# Shaping a minibinder against the S4 RNA-binding domain of eS4

A leucine sits in a loop between two strands, flanked by a proline and a valine. It belongs to our target, the S4 RNA-binding domain of small ribosomal subunit protein eS4 from Methanosarcina mazei.

The target sequence: LPLGLIIRDVLKLVDNNREGKRILSEGKVLVDGISRKDLRFPVGLFDVITLPLVNEAYRMLQDEKGRLVLYKLN

The starting minibinder, 76 residues long: QNFNKGGNSAASQEFRKAGSPKAALRDVRKYKKMGYSKRLRRLILRVYENFVKEKTSDPKKIRKYVRRAERILLNQ

Backbone model:
């Protein structure tokens, strides 16, 4: 699942891809602890997305119907 | 357990570096200029509110600074 789709459409952290490119370039989004700066970076099952600015994290999992969903980690 | 969802964030560290709720409003204005979505700005506001509550228990001061930060981040 493209990182840009996740931050724009799933997590709603930005309103468009230009804003998405900006927050990625600023290192605001980590995938498995590493800053990823490409909107097309593939996020897979079990990957952890971290937002250090506000101390939030999400893991890519599957629901009961096998659909990919982000679960917020506490 | 020592973790606090807003307390260990990068935003809370910047607010603590500023030292006071009033001084930290500079960082709040900086975050407004970053072009974040309303959802992310609401999360930042929660972090700021927790910081204000760490610095004072006076409900009038808490309301004053949180309302000011809310206007900055959310245009209310």
């Amino acid at each position: 699942l493209p990182l840009g789709l996740i931050i724009r459409d799933v997590l709603k952290l930005v309103d468009n891809n230009r804003e998405g490119k900006r927050i990625l370039s600023e290192g605001k989004v980590l995938v498995d602890g590493i800053s990823r700066k490409d909107l097309r970076f593939p996020v897979g099952l079990f990957d952890v997305i971290t937002l250090p600015l506000v101390n939030e994290a999400y893991r890519m999992l599957q629901d009961e119907k096998g659909r990919l969903v982000l679960y917020k980690l506490n | 357990q020592n973790f606090n969802k807003g307390g260990n964030s990068a935003a809370s560290q910047e607010f603590r570096k500023a030292g006071s709720p009033k001084a930290a409003l500079r960082d709040v204005r900086k975050y407004k200029k970053m072009g974040y979505s309303k959802r992310l700005r609401r999360l930042i506001l929660r972090v700021y509110e927790n910081f204000v509550k760490e610095k004072t228990s006076d409900p009038k001061k808490i309301r004053k600074y949180v309302r000011r930060a809310e206007r900055i981040l959310l245009n209310q």

That leucine is the target's Leu53, and all three binder helices touch it. A binder loop also lies along a second stretch of the target, Lys12 to Val14. Every structure and every effect on binding here is a computed estimate, plausible perhaps, but never measured. Each trial makes one mutation in the binder and is compared with the running best.

## The binder's N-terminal loop and helices

Does Asn8→Glu damage predicted binding? It doesn't; modelled binding improves. Either residue at this loop position only grazes the target's Asn55, but the binder's neighbouring Gly7 gains a backbone hydrogen bond to Asn55. The benefit may therefore come from how the loop settles. Glu8 is carried forward.

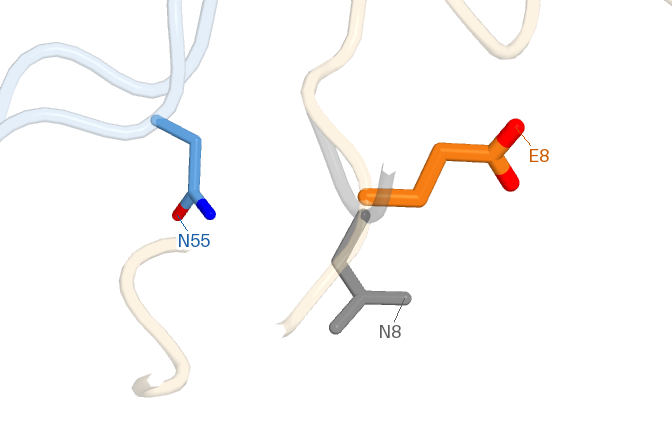
Asn8→Glu is shown near the target's Asn55, with the old side chain gray, the new one orange and the target's residues blue. The close-ups each come from a single predicted structure, whose polar contacts are dashed; the description keeps to bonds found in a majority of the models.

Does Val47→Ile leave the predicted affinity as it was? No, it actually rises. In the running best, this valine in helix 3 makes no lasting contact with the target, whereas isoleucine, one carbon larger, reaches the target's Val54. That nonpolar contact seems to outweigh the loss of one between the binder's Ile44 and the target's Leu53. Ile47 joins the running best.

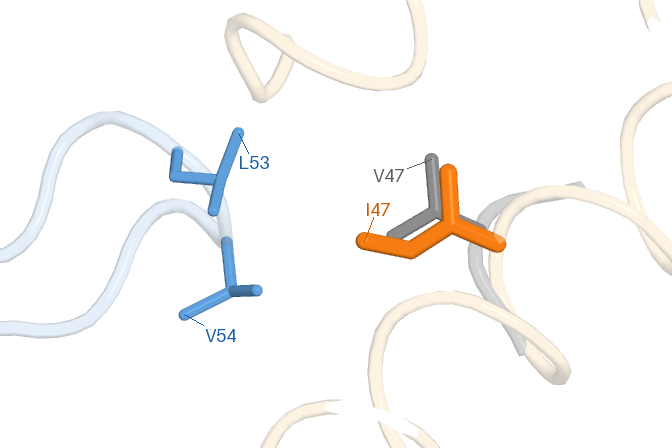
Val47→Ile is shown with the target's Leu53 and Val54.

What does Asp27→Met do to computed binding strength? It lowers it, so Asp27 stays. Neither residue at this helix 2 position keeps in touch with the target, and the contacts don't explain the loss.

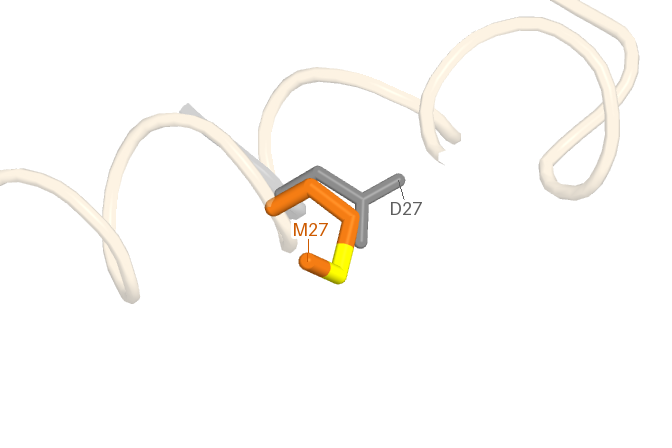
Asp27→Met is shown with no target residue close enough to draw.

## The binder's loops and first two helices

Is Ser37→Val a good idea or a bad one? A bad one: predicted binding drops sharply. This loop serine hydrogen-bonds to the backbone of the target's Lys12 and Leu13. Valine has no hydroxyl and adds a branch close to the main chain, which may spoil that close fit. The variant cannot be placed reliably on the target, so its contacts are unknown, and it is dropped.

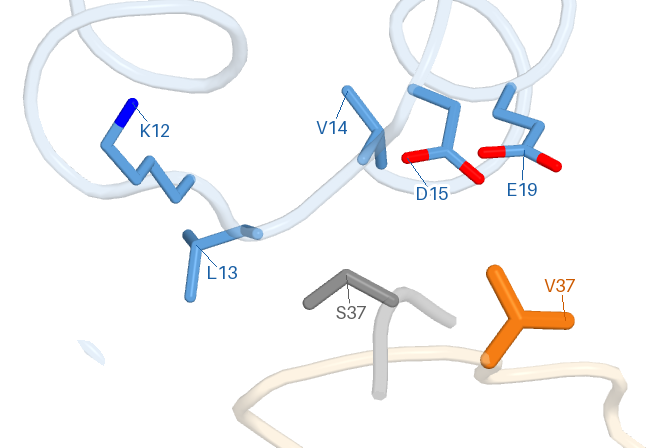
Ser37→Val is shown with the target's Lys12, Leu13, Val14, Asp15 and Glu19.

Could Gly7→Leu give the binder a tighter modelled hold? No, the predicted hold is far looser. Gly7 supplies a backbone hydrogen bond to the target's Asn55, and with leucine no dependable binding arrangement emerges. Glycine can adopt backbone angles that other residues resist, so the loop may need that freedom, or simply lack room for a side chain. Gly7 remains.

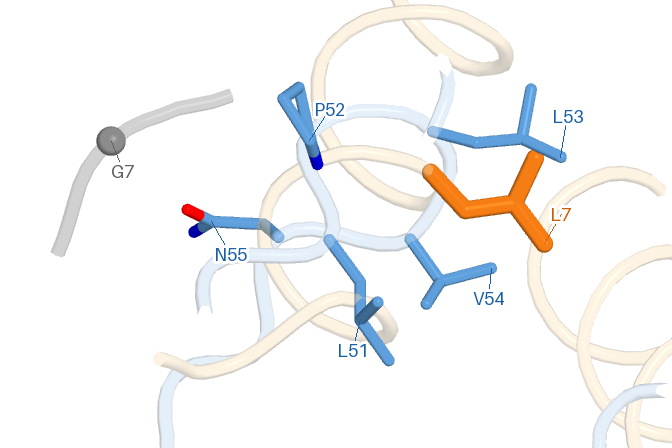
Gly7→Leu, laid onto the earlier design's pose, is shown with target residues Leu51 through Asn55.

Does Tyr31→Arg harm predicted binding? It does, severely. From helix 2, tyrosine rests against the target's Leu53. Arginine gives up that contact and brings a positive charge near the target's Lys28. Lost packing and charge repulsion probably both contribute, and Tyr31 is retained.

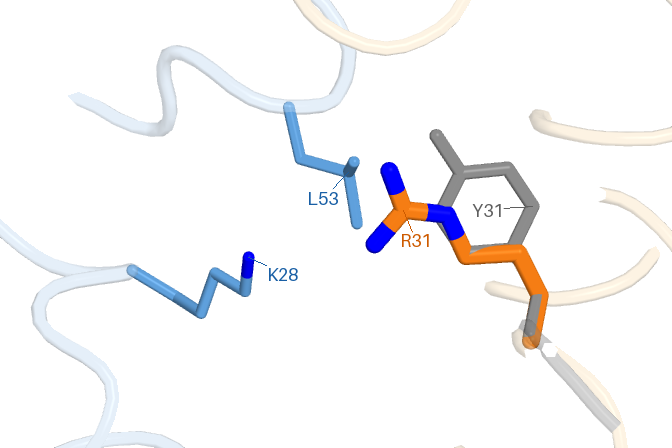
Tyr31→Arg is shown with the target's Lys28 and Leu53.

Does Phe15→Arg leave the computed affinity intact? No, it falls steeply. Phe15, in helix 1, has no persistent target contact, and the variant's placement is uncertain, so the contacts offer no explanation. Perhaps the ring supports the binder's own fold in a way that a charged side chain cannot. The running best keeps Phe15.

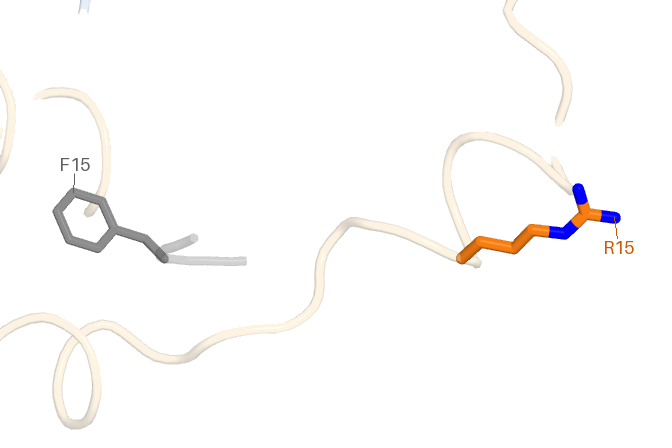
Phe15→Arg is laid onto the earlier design's pose, with no target residue near enough to draw.

How does Ala10→Phe affect modelled binding strength? It decreases it. Both residues, in helix 1, make a backbone-to-backbone hydrogen bond with the target's Pro52, and phenylalanine also leans on the target's Leu53. An added contact is thus no guarantee of improvement; the ring's bulk may carry a cost that the contacts don't reveal. Ala10 stays.

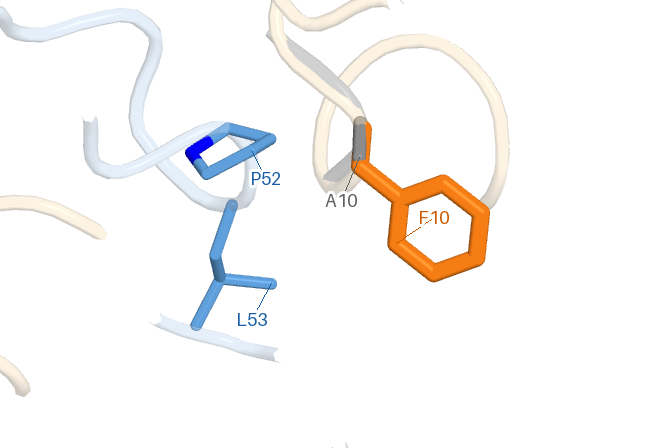
Ala10→Phe is shown with the target's Pro52 and Leu53.

## Between the target's Leu13 and Val54

Is Leu40→Ile a good move or a bad one? A good one: predicted affinity rises. In the running best, this helix 3 leucine touches only Val54 on the target, while isoleucine spans the target's Leu13 and Val54. Branching nearer the backbone apparently suits this nonpolar space.

The surroundings shift too, and may contribute. The binder's Met34 now meets the target's Ile23 and Lys28, and the binder's Tyr36 meets the target's Leu13. Meanwhile, the binder's Ser37 stops packing against that leucine, and its Arg39 loses a hydrogen bond to the target's Tyr58. Ile40 is carried forward.

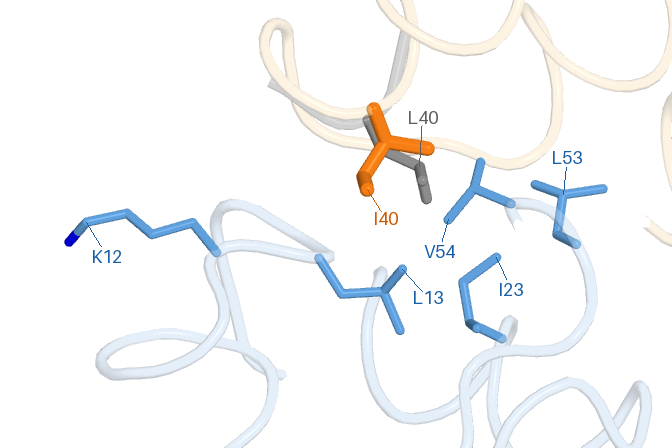
Leu40→Ile is shown with the target's Lys12, Leu13, Ile23, Leu53 and Val54.

Could Ile40→Thr tighten the predicted hold? No, it loosens it. Threonine still touches the target's Leu13 and hydrogen-bonds to the target backbone at Lys12 and Leu13, but it loses the target's Val54. Both residues branch at the same carbon, so isoleucine's advantage probably also needs enough nonpolar length to bridge both sides. Ile40 stays.

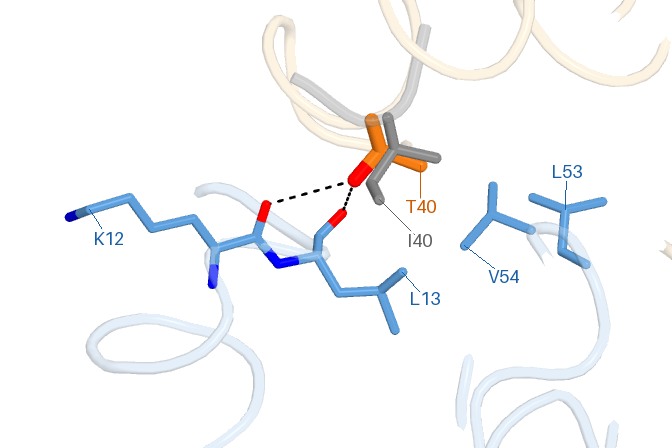
Ile40→Thr is shown with the target's Lys12, Leu13, Leu53 and Val54.

## Along the target's strands

Does Phe3→Tyr damage computed binding? It doesn't; the prediction is about the same. Phe3, in the N-terminal loop, lies against the target's Thr50, Asn55, Glu56, Ala57 and Leu73. Tyrosine keeps only Thr50, and the binder's Asn4 loses its backbone hydrogen bond to the target's Asn55. So little effect suggests that these outlying contacts contribute modestly. With no gain, Phe3 remains.

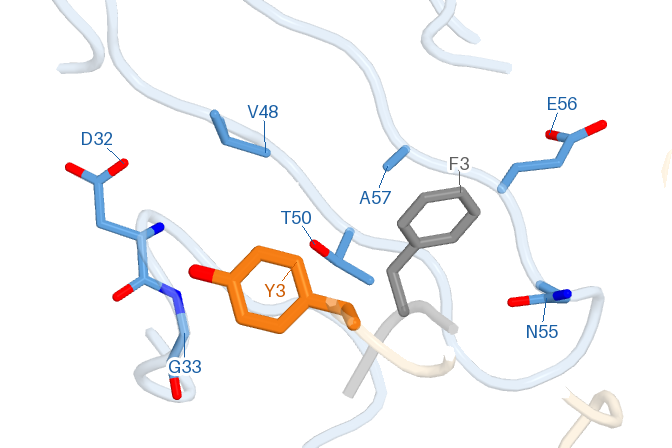
Phe3→Tyr is shown with target residues including Thr50, Asn55, Glu56 and Ala57.

Does predicted affinity come through Leu43→Tyr intact? No, it drops a long way. This helix 3 leucine touches the target's Val54, and tyrosine touches both Val54 and the target's Glu56. However, the binder's Arg39 loses its salt bridge to Glu56, and its Ile40 loses contact with Val54. The rigid ring may be crowding its neighbours. Leu43 is kept.

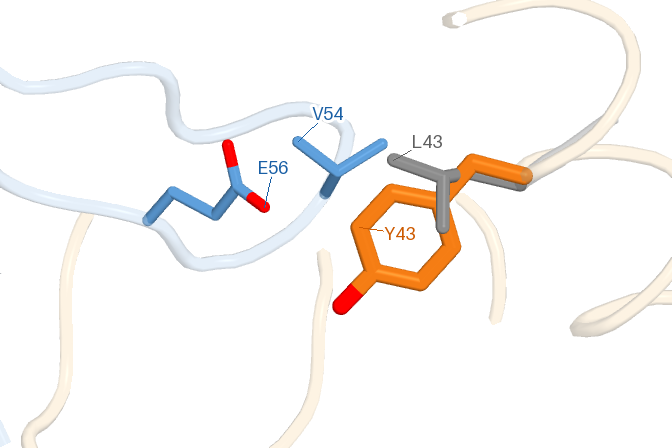
Leu43→Tyr is shown with the target's Val54 and Glu56.

## The target's loop from Leu11 to Asp15

What is the impact of Ser37→Glu on modelled binding strength? A large decrease. Glutamate preserves the main-chain hydrogen bond with the target's Leu13, but loses serine's bond to the target's Lys12 backbone and puts a negative charge near the target's Asp15, where repulsion is likely. Farther away, the binder's Asn4, Lys5 and Ser9 also lose contacts. The mutation is discarded.

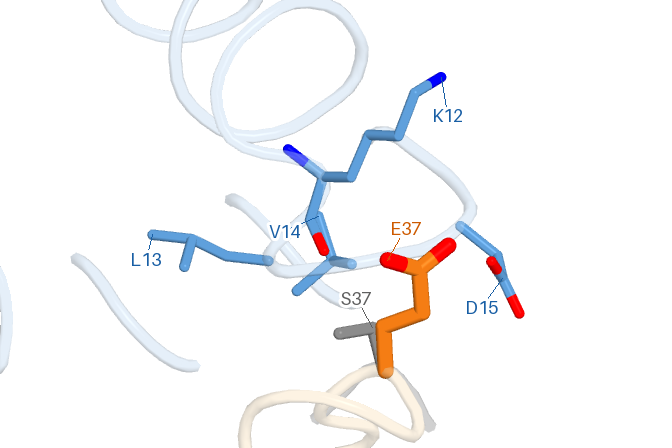
Ser37→Glu is shown with the target's Lys12, Leu13, Val14 and Asp15.

And Ser37→Lys: good idea or bad? Bad, as predicted binding drops, though less than with glutamate. Lysine lies along the target from Lys12 to Asp15, keeps the main-chain bond with Leu13 and forms a salt bridge with Asp15, yet it too lacks the bond to the Lys12 backbone. Elsewhere in the binder, Met34 gains a contact while Asn4, Lys5 and Tyr36 lose some. Taken together, valine, glutamate and lysine suggest that serine's small size and hydroxyl matter more than a matching charge. Ser37 stays.

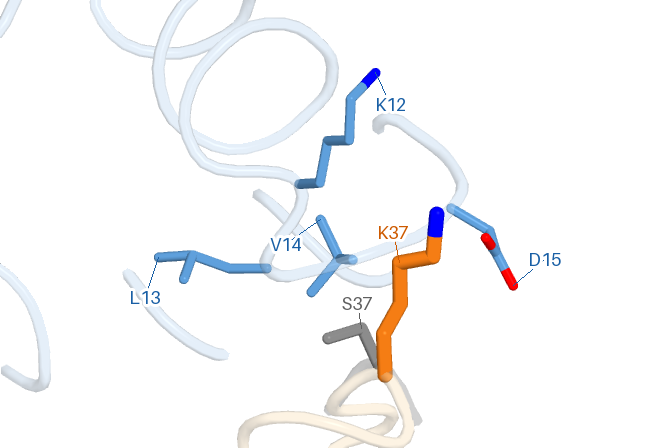
Ser37→Lys is shown with target residues Lys12 through Asp15.

Could Arg39→Lys give a firmer computed grip? No, the expected grip is weaker. From helix 3, arginine both hydrogen-bonds to the backbone of the target's Leu11 and forms a salt bridge with the target's Glu56. Lysine manages only the first, and the binder's Ile40 slips off the target's Val54. The charge is unchanged, so arginine's reach and broad guanidinium group probably make the difference. Arg39 is retained.

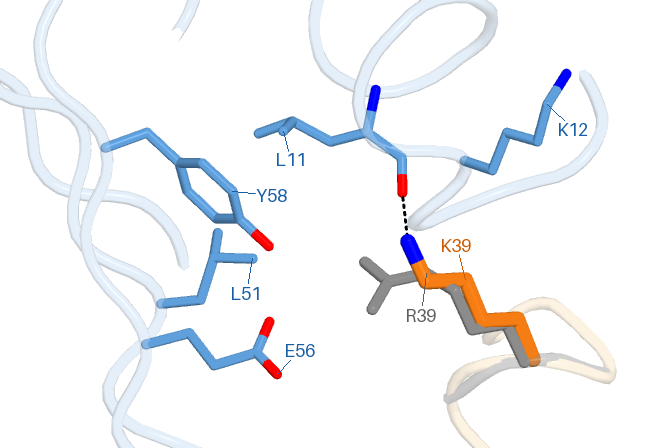
Arg39→Lys is shown with the target's Leu11, Lys12, Leu51, Glu56 and Tyr58.

## Around the target's Glu56 and Arg22

Does Leu43→Lys hurt predicted binding? It doesn't; modelled binding holds about steady. Lysine still touches the target's Val54 and forms a salt bridge with the target's Glu56, although it approaches the target's like-charged Lys72. The binder's Arg39 and Ile40 lose the same contacts as they do with Leu43→Tyr, so those losses alone cannot explain tyrosine's result. Lysine's flexibility and its own salt bridge may compensate. The running best keeps Leu43.

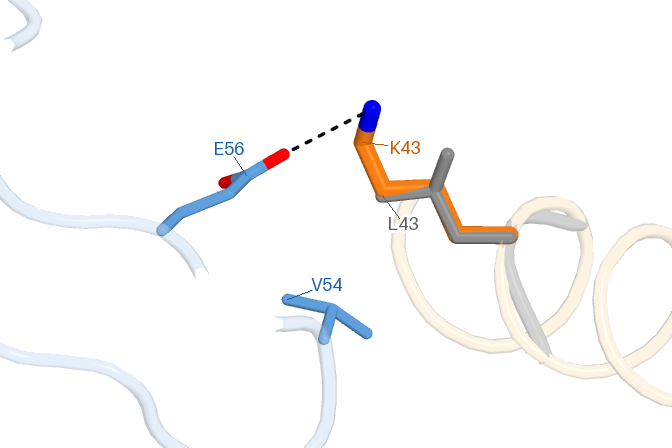
Leu43→Lys is shown with the target's Val54 and Glu56.

Does Lys33→Ala leave the expected affinity intact? Yes, the prediction hardly moves. This helix 2 residue hydrogen-bonds to the target's Arg22 through its backbone, which alanine does as well, so the side chain seems dispensable for that contact. The mutation is not carried forward.

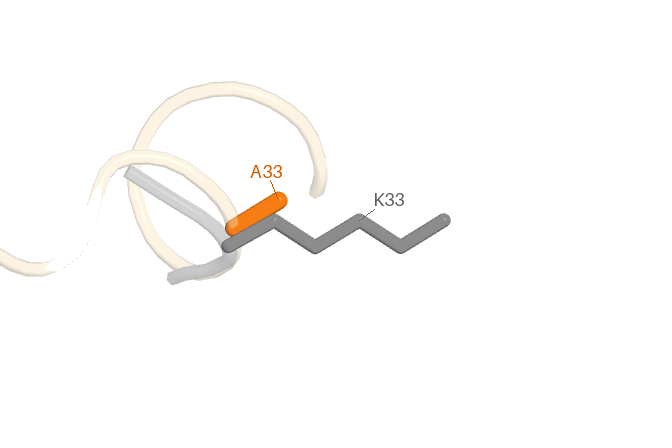
Lys33→Ala is shown with no target residue close enough to draw.

## The interface as a whole

The overall best design combines Asn8→Glu, Val47→Ile and Leu40→Ile. It is predicted to bind far better than the starting design, and its interface is modelled with confidence.

Its sequence: QNFNKGGESAASQEFRKAGSPKAALRDVRKYKKMGYSKRIRRLILRIYENFVKEKTSDPKKIRKYVRRAERILLNQ

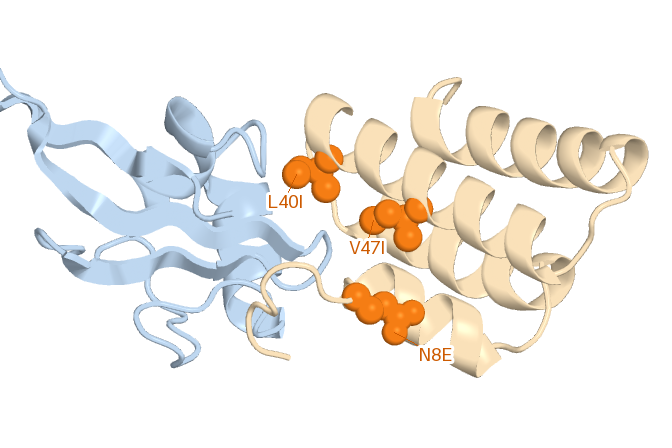
The whole final complex is shown with the target pale blue, the binder pale orange and the side chains that differ from the start as orange spheres.

So what does this target want from a binder? The predictions favor nonpolar cover over its Leu13, Leu53 and Val54. On the binder, that means Tyr31 against the target's Leu53, Ile40 bridging the other two, and Ile47 reaching Val54. Binder position 43 accepts leucine or a flexible lysine.

Around that core, the predictions favor a binder with a small hydroxyl at position 37 for the target's backbone, and arginine at 39 to link the target's Leu11 and Glu56. They also favor glycine at 7, glutamate at 8 and a small alanine at 10, along with keeping Phe15 and Asp27, although neither steadily touches the target. Binder positions 3 and 33 tolerate the mutations tried.

They disfavor aromatic bulk at binder positions 10 and 43, a short polar side chain at 40, and like charges beside the target's Asp15 or Lys28.